Biochemist: The target is a bacterial MGMT family protein: MSEKIAKKRPSKIAERGLSAKRGSPPESDSLYKRIYATVKKIPRGKVASYGQVARVAGLERHARMVGYALHALNEEDVERVPWQRVINAQGYISIRSNPMAAKIQRKLLEHEGIEFDHRDKVDFKKFGWKK

The starting nanobody, numbered sequentially along its chain, is: QVQLVESGGGVVQPGRSLRLSCAASGFTGRYDIMGWYRQAPGKQRELVASIFTAIDLPNYADSVKGRFTISRDNSKNTMYLQMNSLKPEDTAVYYCAKGSLTLRGPVYSYWGQGTQVTVSS

A model of the two together, with the target as the first chain:
Amino acid sequence: MSEKIAKKRPSKIAERGLSAKRGSPPESDSLYKRIYATVKKIPRGKVASYGQVARVAGLERHARMVGYALHALNEEDVERVPWQRVINAQGYISIRSNPMAAKIQRKLLEHEGIEFDHRDKVDFKKFGWKK
Amino acid sequence: QVQLVESGGGVVQPGRSLRLSCAASGFTGRYDIMGWYRQAPGKQRELVASIFTAIDLPNYADSVKGRFTISRDNSKNTMYLQMNSLKPEDTAVYYCAKGSLTLRGPVYSYWGQGTQVTVSS
Repeated sequence: MSEKIAKKRPSKIAERGLSAKRGSPPESDSLYKRIYATVKKIPRGKVASYGQVARVAGLERHARMVGYALHALNEEDVERVPWQRVINAQGYISIRSNPMAAKIQRKLLEHEGIEFDHRDKVDFKKFGWKK
Repeated sequence: QVQLVESGGGVVQPGRSLRLSCAASGFTGRYDIMGWYRQAPGKQRELVASIFTAIDLPNYADSVKGRFTISRDNSKNTMYLQMNSLKPEDTAVYYCAKGSLTLRGPVYSYWGQGTQVTVSS
């Protein structure tokens, strides 16, 4: 009855146009794969901003695409991409779509040794990824 | 293969308690989440409680906060739901689920067969 589709990607192409503009990179899975490969390079105990990930991935004008790509991680791939290491440029956790994920991001970062100050901010000078 | 086996359902009077168990076998991951869902007749399946297993972080539906407690036995792959102060509106089939936390929320790939909880005088 509640039999599930264990491994399934949305086949809908509608998502491919989210950041498309004249001269933009392709909207295909290759853009997301570049973002994921970049996030995998962030060391344990370090954080990167969405803009930094975009720049390192060669997608500098597409920082929003980083958020979309992380949001799109499916249940199989989430184990392989340390999405928790990406925060906003001001040093804050900024997940709005799921309050549980925001709480978990903080706890995961604390387990990696990252400290949040009294305003819940991470100090990029101490914990920022050095490129 | 992952298998989930619920137990502990039954018929009880309002104000009483039940404890549901979910024995899970199979994999563990850094982003594993387990949960209890329920479905009353004619209604959609709804979240009751979930637990992020790496750090045992619970989450509850508003309708059960303060009355229900989700927990795990660290030495076993067993999740529990302690249901106190039961009300007739808690009557439902309760399902154990296991999956992974994504930024969109939990995605549950494995479901138990369900256990009936009936609260009536």

Structural biologist: All structures and effects on binding here are computed, not measured, and reflect how a prediction model scores the interface.

Biochemist: What does the binder replacement Leu103→Trp do?

Structural biologist: Leu103, in CDR3, nestles against target Leu70, His71, Trp83 and Ile95. The variant is far inferior to the starting baseline by the score. It cannot be placed reliably, probably because tryptophan is too bulky for this pocket.

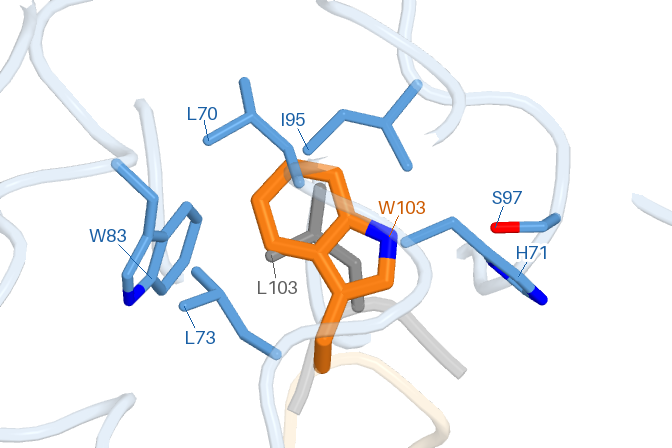
Leu103→Trp, with the old side chain gray, the new one orange, and target residues including Leu70, Trp83 and Ile95 blue. Each close-up shows one of several predicted models, with close polar atoms joined by dashes; only those that persist from model to model count as bonds in the text.

Biochemist: And Phe52→Ile, in CDR2?

Structural biologist: Phe52 rests on target Ile104. By the score, this variant is inferior. Isoleucine keeps that contact, but the binder shifts and its Ile33 leaves target Met100, so the ring may help set the orientation.

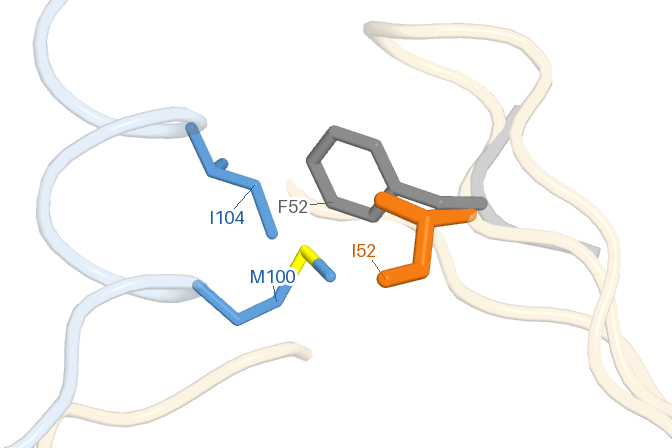
Phe52→Ile beside target Met100 and Ile104, with the old binder overlaid on the new pose.

Biochemist: What about Leu103→Pro?

Structural biologist: This replaces the leucine in the pocket around target Trp83, and the variant scores about level with the baseline. Proline keeps only the Trp83 contact, but binder Leu101 now also reaches that ring, perhaps compensating. Leucine stays.

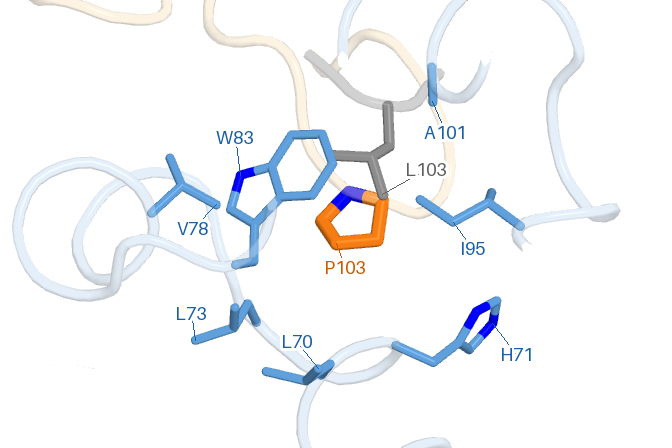
Leu103→Pro among target Leu70, Trp83 and Ile95.

Biochemist: And Leu103→Thr?

Structural biologist: Exchanging the same pocket leucine gives an inferior score. Threonine touches target Leu70 and Trp83 and hydrogen-bonds to the backbone of Leu70 and His71, while the binder moves. Those bonds apparently cannot replace the nonpolar packing.

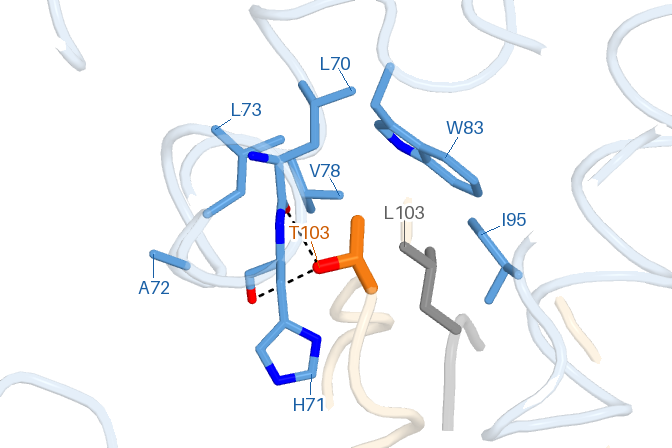
Leu103→Thr near target Leu70, His71 and Trp83.

Biochemist: How does Ser50→Asp fare?

Structural biologist: Ser50, in CDR2, only grazes target Met100. The variant is inferior by the score. Aspartate finds no lasting partner, so the contacts offer little explanation.

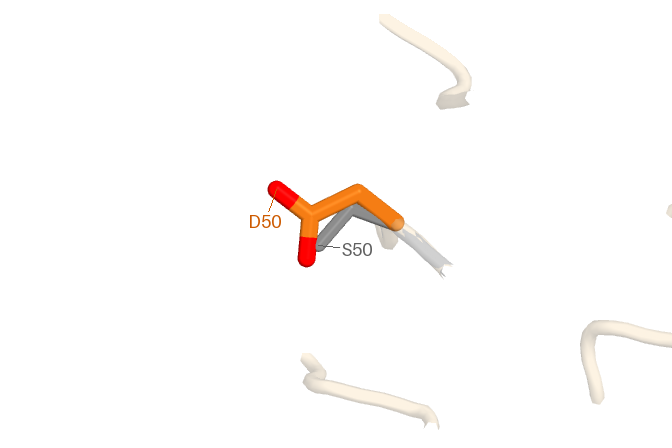
Ser50→Asp, with the old binder overlaid on the new pose and no target residue close enough to draw.

Biochemist: What happens with Arg104→Lys?

Structural biologist: Arg104, in CDR3, lies against target His71 and hydrogen-bonds to the backbone of His71 and Leu73. Lysine is inferior by the score. It still touches His71 but loses both bonds, suggesting that arginine's several hydrogen-bond donors matter beyond its charge.

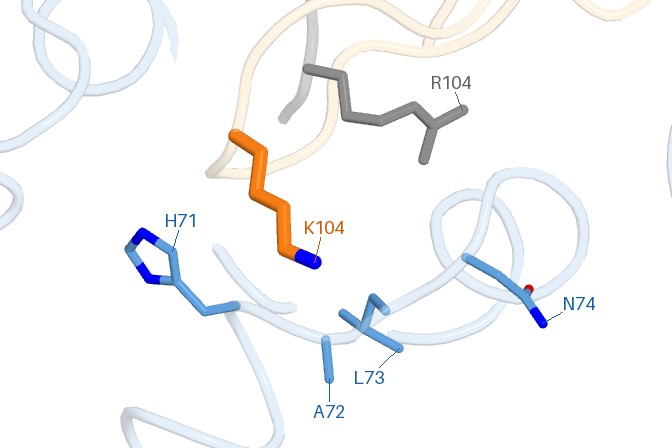
Arg104→Lys beside target His71, Ala72 and Leu73.

Biochemist: And Tyr31→Ser, in CDR1?

Structural biologist: Tyr31 contacts target Val78, Glu79, Trp83 and Leu108, hydrogen-bonding to Gln84 and, through its backbone, to Glu79. The score is essentially unchanged, and the baseline stands. Serine merely brushes Val78 and Glu79 in a shifted pose; the contacts don't explain why this costs so little.

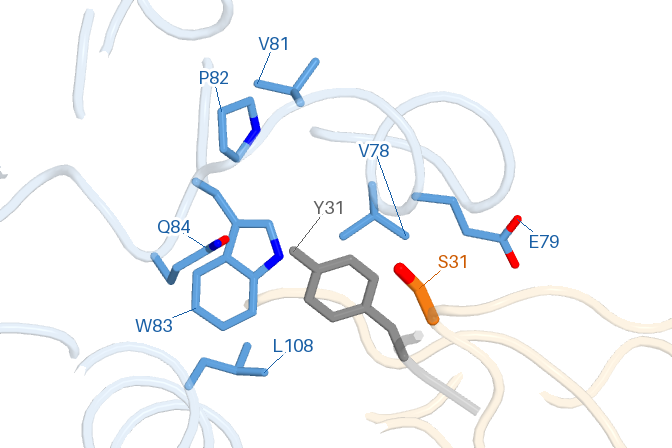
Tyr31→Ser with target Val78, Glu79, Trp83 and Gln84.

Biochemist: What does Thr102→Ile do?

Structural biologist: Thr102, in CDR3, leans on target Glu75. The variant roughly ties with the baseline and is not kept. Isoleucine retains that contact and adds a backbone hydrogen bond to target Asn98, possibly offset by lost CDR1 contacts.

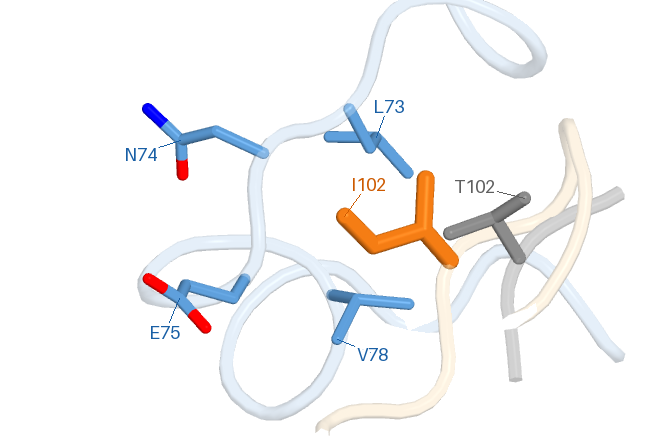
Thr102→Ile near target Asn74 and Glu75.

Biochemist: How about Tyr31→Asp?

Structural biologist: This removes the ring lying against target Val78, Glu79 and Trp83. By the score it is far inferior. No dependable pose emerges, plausibly because aspartate, unlike neutral serine, repels Glu79.

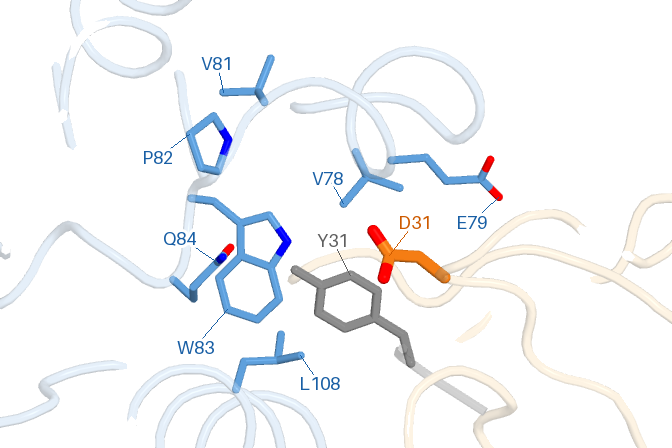
Tyr31→Asp with target Val78, Glu79 and Trp83.

Biochemist: And Pro106→Leu?

Structural biologist: Pro106, in CDR3, hardly reaches target Met100. This variant is superior by the score and becomes the baseline. Leucine packs against Met100 and the binder resettles: its Asn59 hydrogen-bonds to target Lys103, and its Leu101 meets target Trp83 and Ala101, although CDR1 loses its backbone bonds to target Glu79. Better coverage of the nonpolar methionine probably contributes.

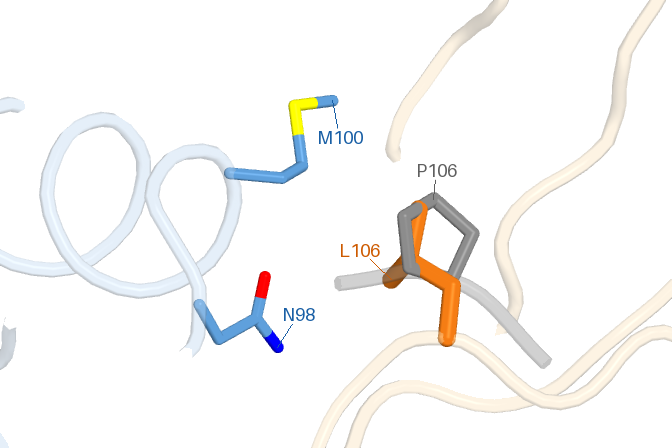
Pro106→Leu beside target Asn98 and Met100, with the old binder overlaid on the new pose.

Biochemist: With Leu106 in the binder, what does Thr102→Phe do?

Structural biologist: Thr102 now makes a backbone hydrogen bond to target Asn98. The variant is comparable by the score, so threonine stays. Phenylalanine keeps the bond and touches target Asn74 and Glu75, polar residues that may offer a ring little reward.

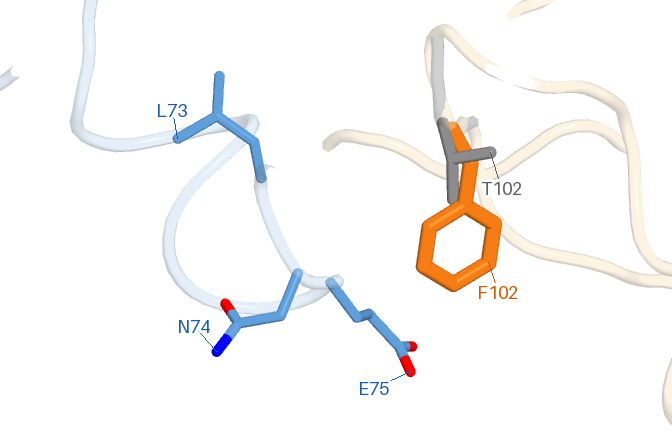
Thr102→Phe near target Leu73, Asn74 and Glu75.

Biochemist: What about Arg30→Tyr?

Structural biologist: In this baseline, Arg30 of CDR1 forms a salt bridge with target Glu79. The replacement is far inferior by the score. Tyrosine only skims target His111, and binder Asp32 ends up near Glu79, so attraction seems to give way to repulsion.

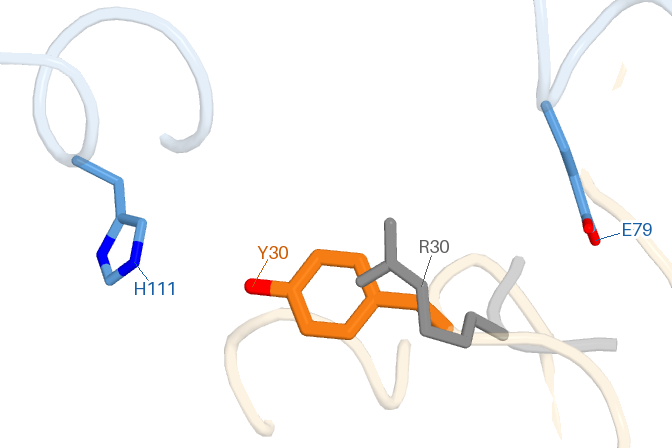
Arg30→Tyr with target Glu79 and His111.

Biochemist: And Leu57→Trp?

Structural biologist: Leu57, in CDR2, sits against target Lys103, Ile104 and Lys107. The score hardly moves, and leucine is retained. Tryptophan additionally reaches target Met100, but binder Asn59 loses its bond to Lys103, perhaps an even trade.

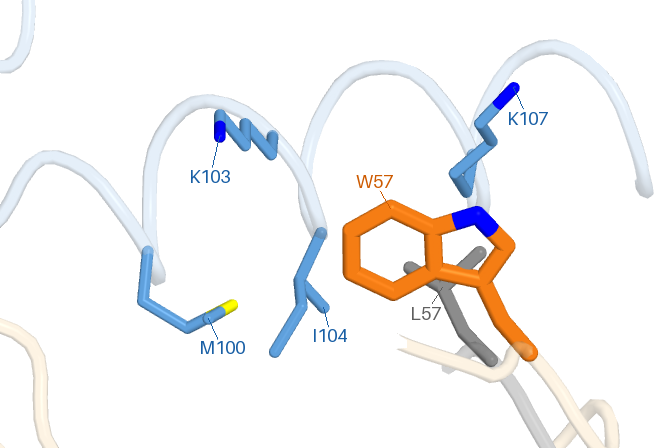
Leu57→Trp among target Met100, Lys103, Ile104 and Lys107.

Biochemist: How does Tyr31→Phe compare?

Structural biologist: Tyr31 now touches just target Val78 and Glu79. By the score, phenylalanine is far inferior. It adds target Trp83 and Leu108, but the binder shifts, pulling its Leu57 off target Lys103 and Ile104 and bringing its Asp32 near Glu79. Since serine is tolerated in the earlier baseline, a hydroxyl may help here, though the contacts don't establish that.

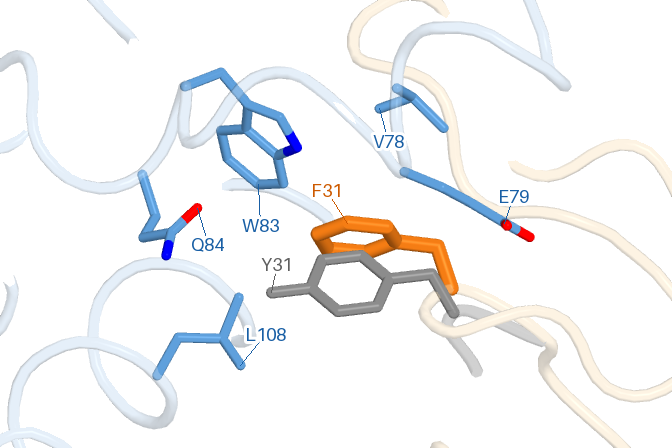
Tyr31→Phe near target Val78, Glu79, Trp83 and Leu108, with the old binder overlaid on the new pose.

Biochemist: What happens with Tyr108→Gly?

Structural biologist: Binder Tyr108, in CDR3, contacts target Ile5. The variant is superior by the score and is carried forward as the baseline. Glycine has no persistent contact, but binder Ile33, Phe52 and Thr102 gain contacts with target Met100, Leu108 and Glu75 respectively, while some others lapse. Removing the ring may let the loops settle better.

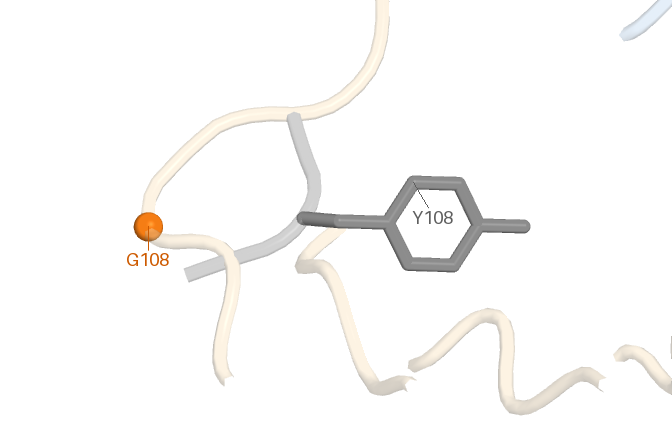
Tyr108→Gly, with the old binder overlaid on the new pose and no target residue near enough to show.

Biochemist: And Phe52→Tyr?

Structural biologist: Phe52 now lies on target Ile104 and Leu108. Tyrosine proves far inferior by the score. Both contacts survive, but the pose changes and binder Arg30 loses its salt bridge. The added hydroxyl may be hard to accommodate on this nonpolar patch.

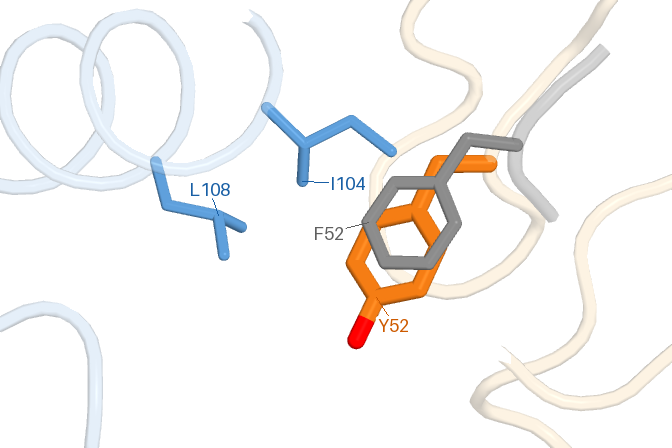
Phe52→Tyr against target Ile104 and Leu108.

Biochemist: What does Arg104→Tyr do?

Structural biologist: Arg104 here hydrogen-bonds to the backbone of target His71, Ala72 and Leu73. This variant is far inferior by the score. Tyrosine touches His71 without making those bonds, and the shifted binder loses its Arg30 salt bridge. As with lysine, the missing backbone bonds are the likely cause.

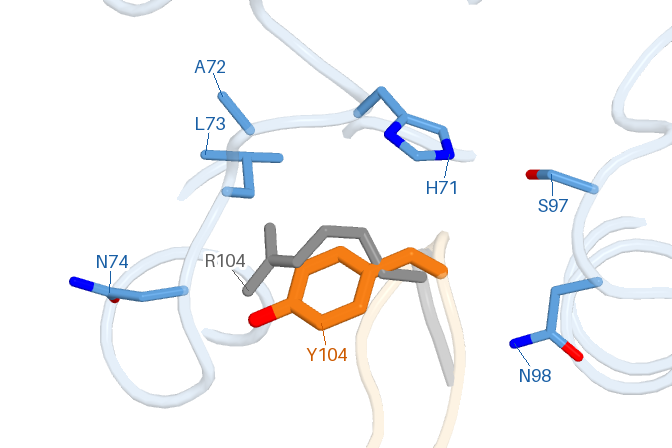
Arg104→Tyr beside target His71, Ala72 and Leu73.

Biochemist: Which design is best overall?

Structural biologist: The one carrying Pro106→Leu + Tyr108→Gly, which is superior to the start by the score and has a moderately confident predicted interface. Its sequence is: QVQLVESGGGVVQPGRSLRLSCAASGFTGRYDIMGWYRQAPGKQRELVASIFTAIDLPNYADSVKGRFTISRDNSKNTMYLQMNSLKPEDTAVYYCAKGSLTLRGLVGSYWGQGTQVTVSS

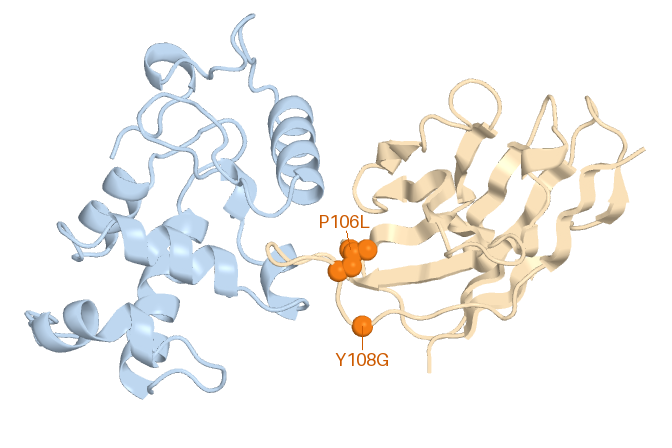
The final complex, with the target pale blue, the binder pale orange, and Pro106→Leu + Tyr108→Gly as orange spheres.

Biochemist: So what does this target want from a binder?

Structural biologist: The predictions favor well-fitted nonpolar side chains: binder Leu103 in the pocket of target Leu70, Trp83 and Ile95, binder Phe52 on target Ile104 and Leu108, and binder Leu106 on target Met100. They also favor two binder arginines, Arg104 bonding to the target backbone from His71 to Leu73 and Arg30 pairing with target Glu79. Glycine is preferred to tyrosine at binder position 108, while positions 57 and 102 accept larger residues without gain.

On the binder, they argue against tryptophan or threonine at 103, isoleucine or tyrosine at 52, aspartate at 31 or 50, phenylalanine at 31, and giving up either arginine. Extra contacts alone do not ensure better predicted binding, so each replacement is best judged across the whole interface.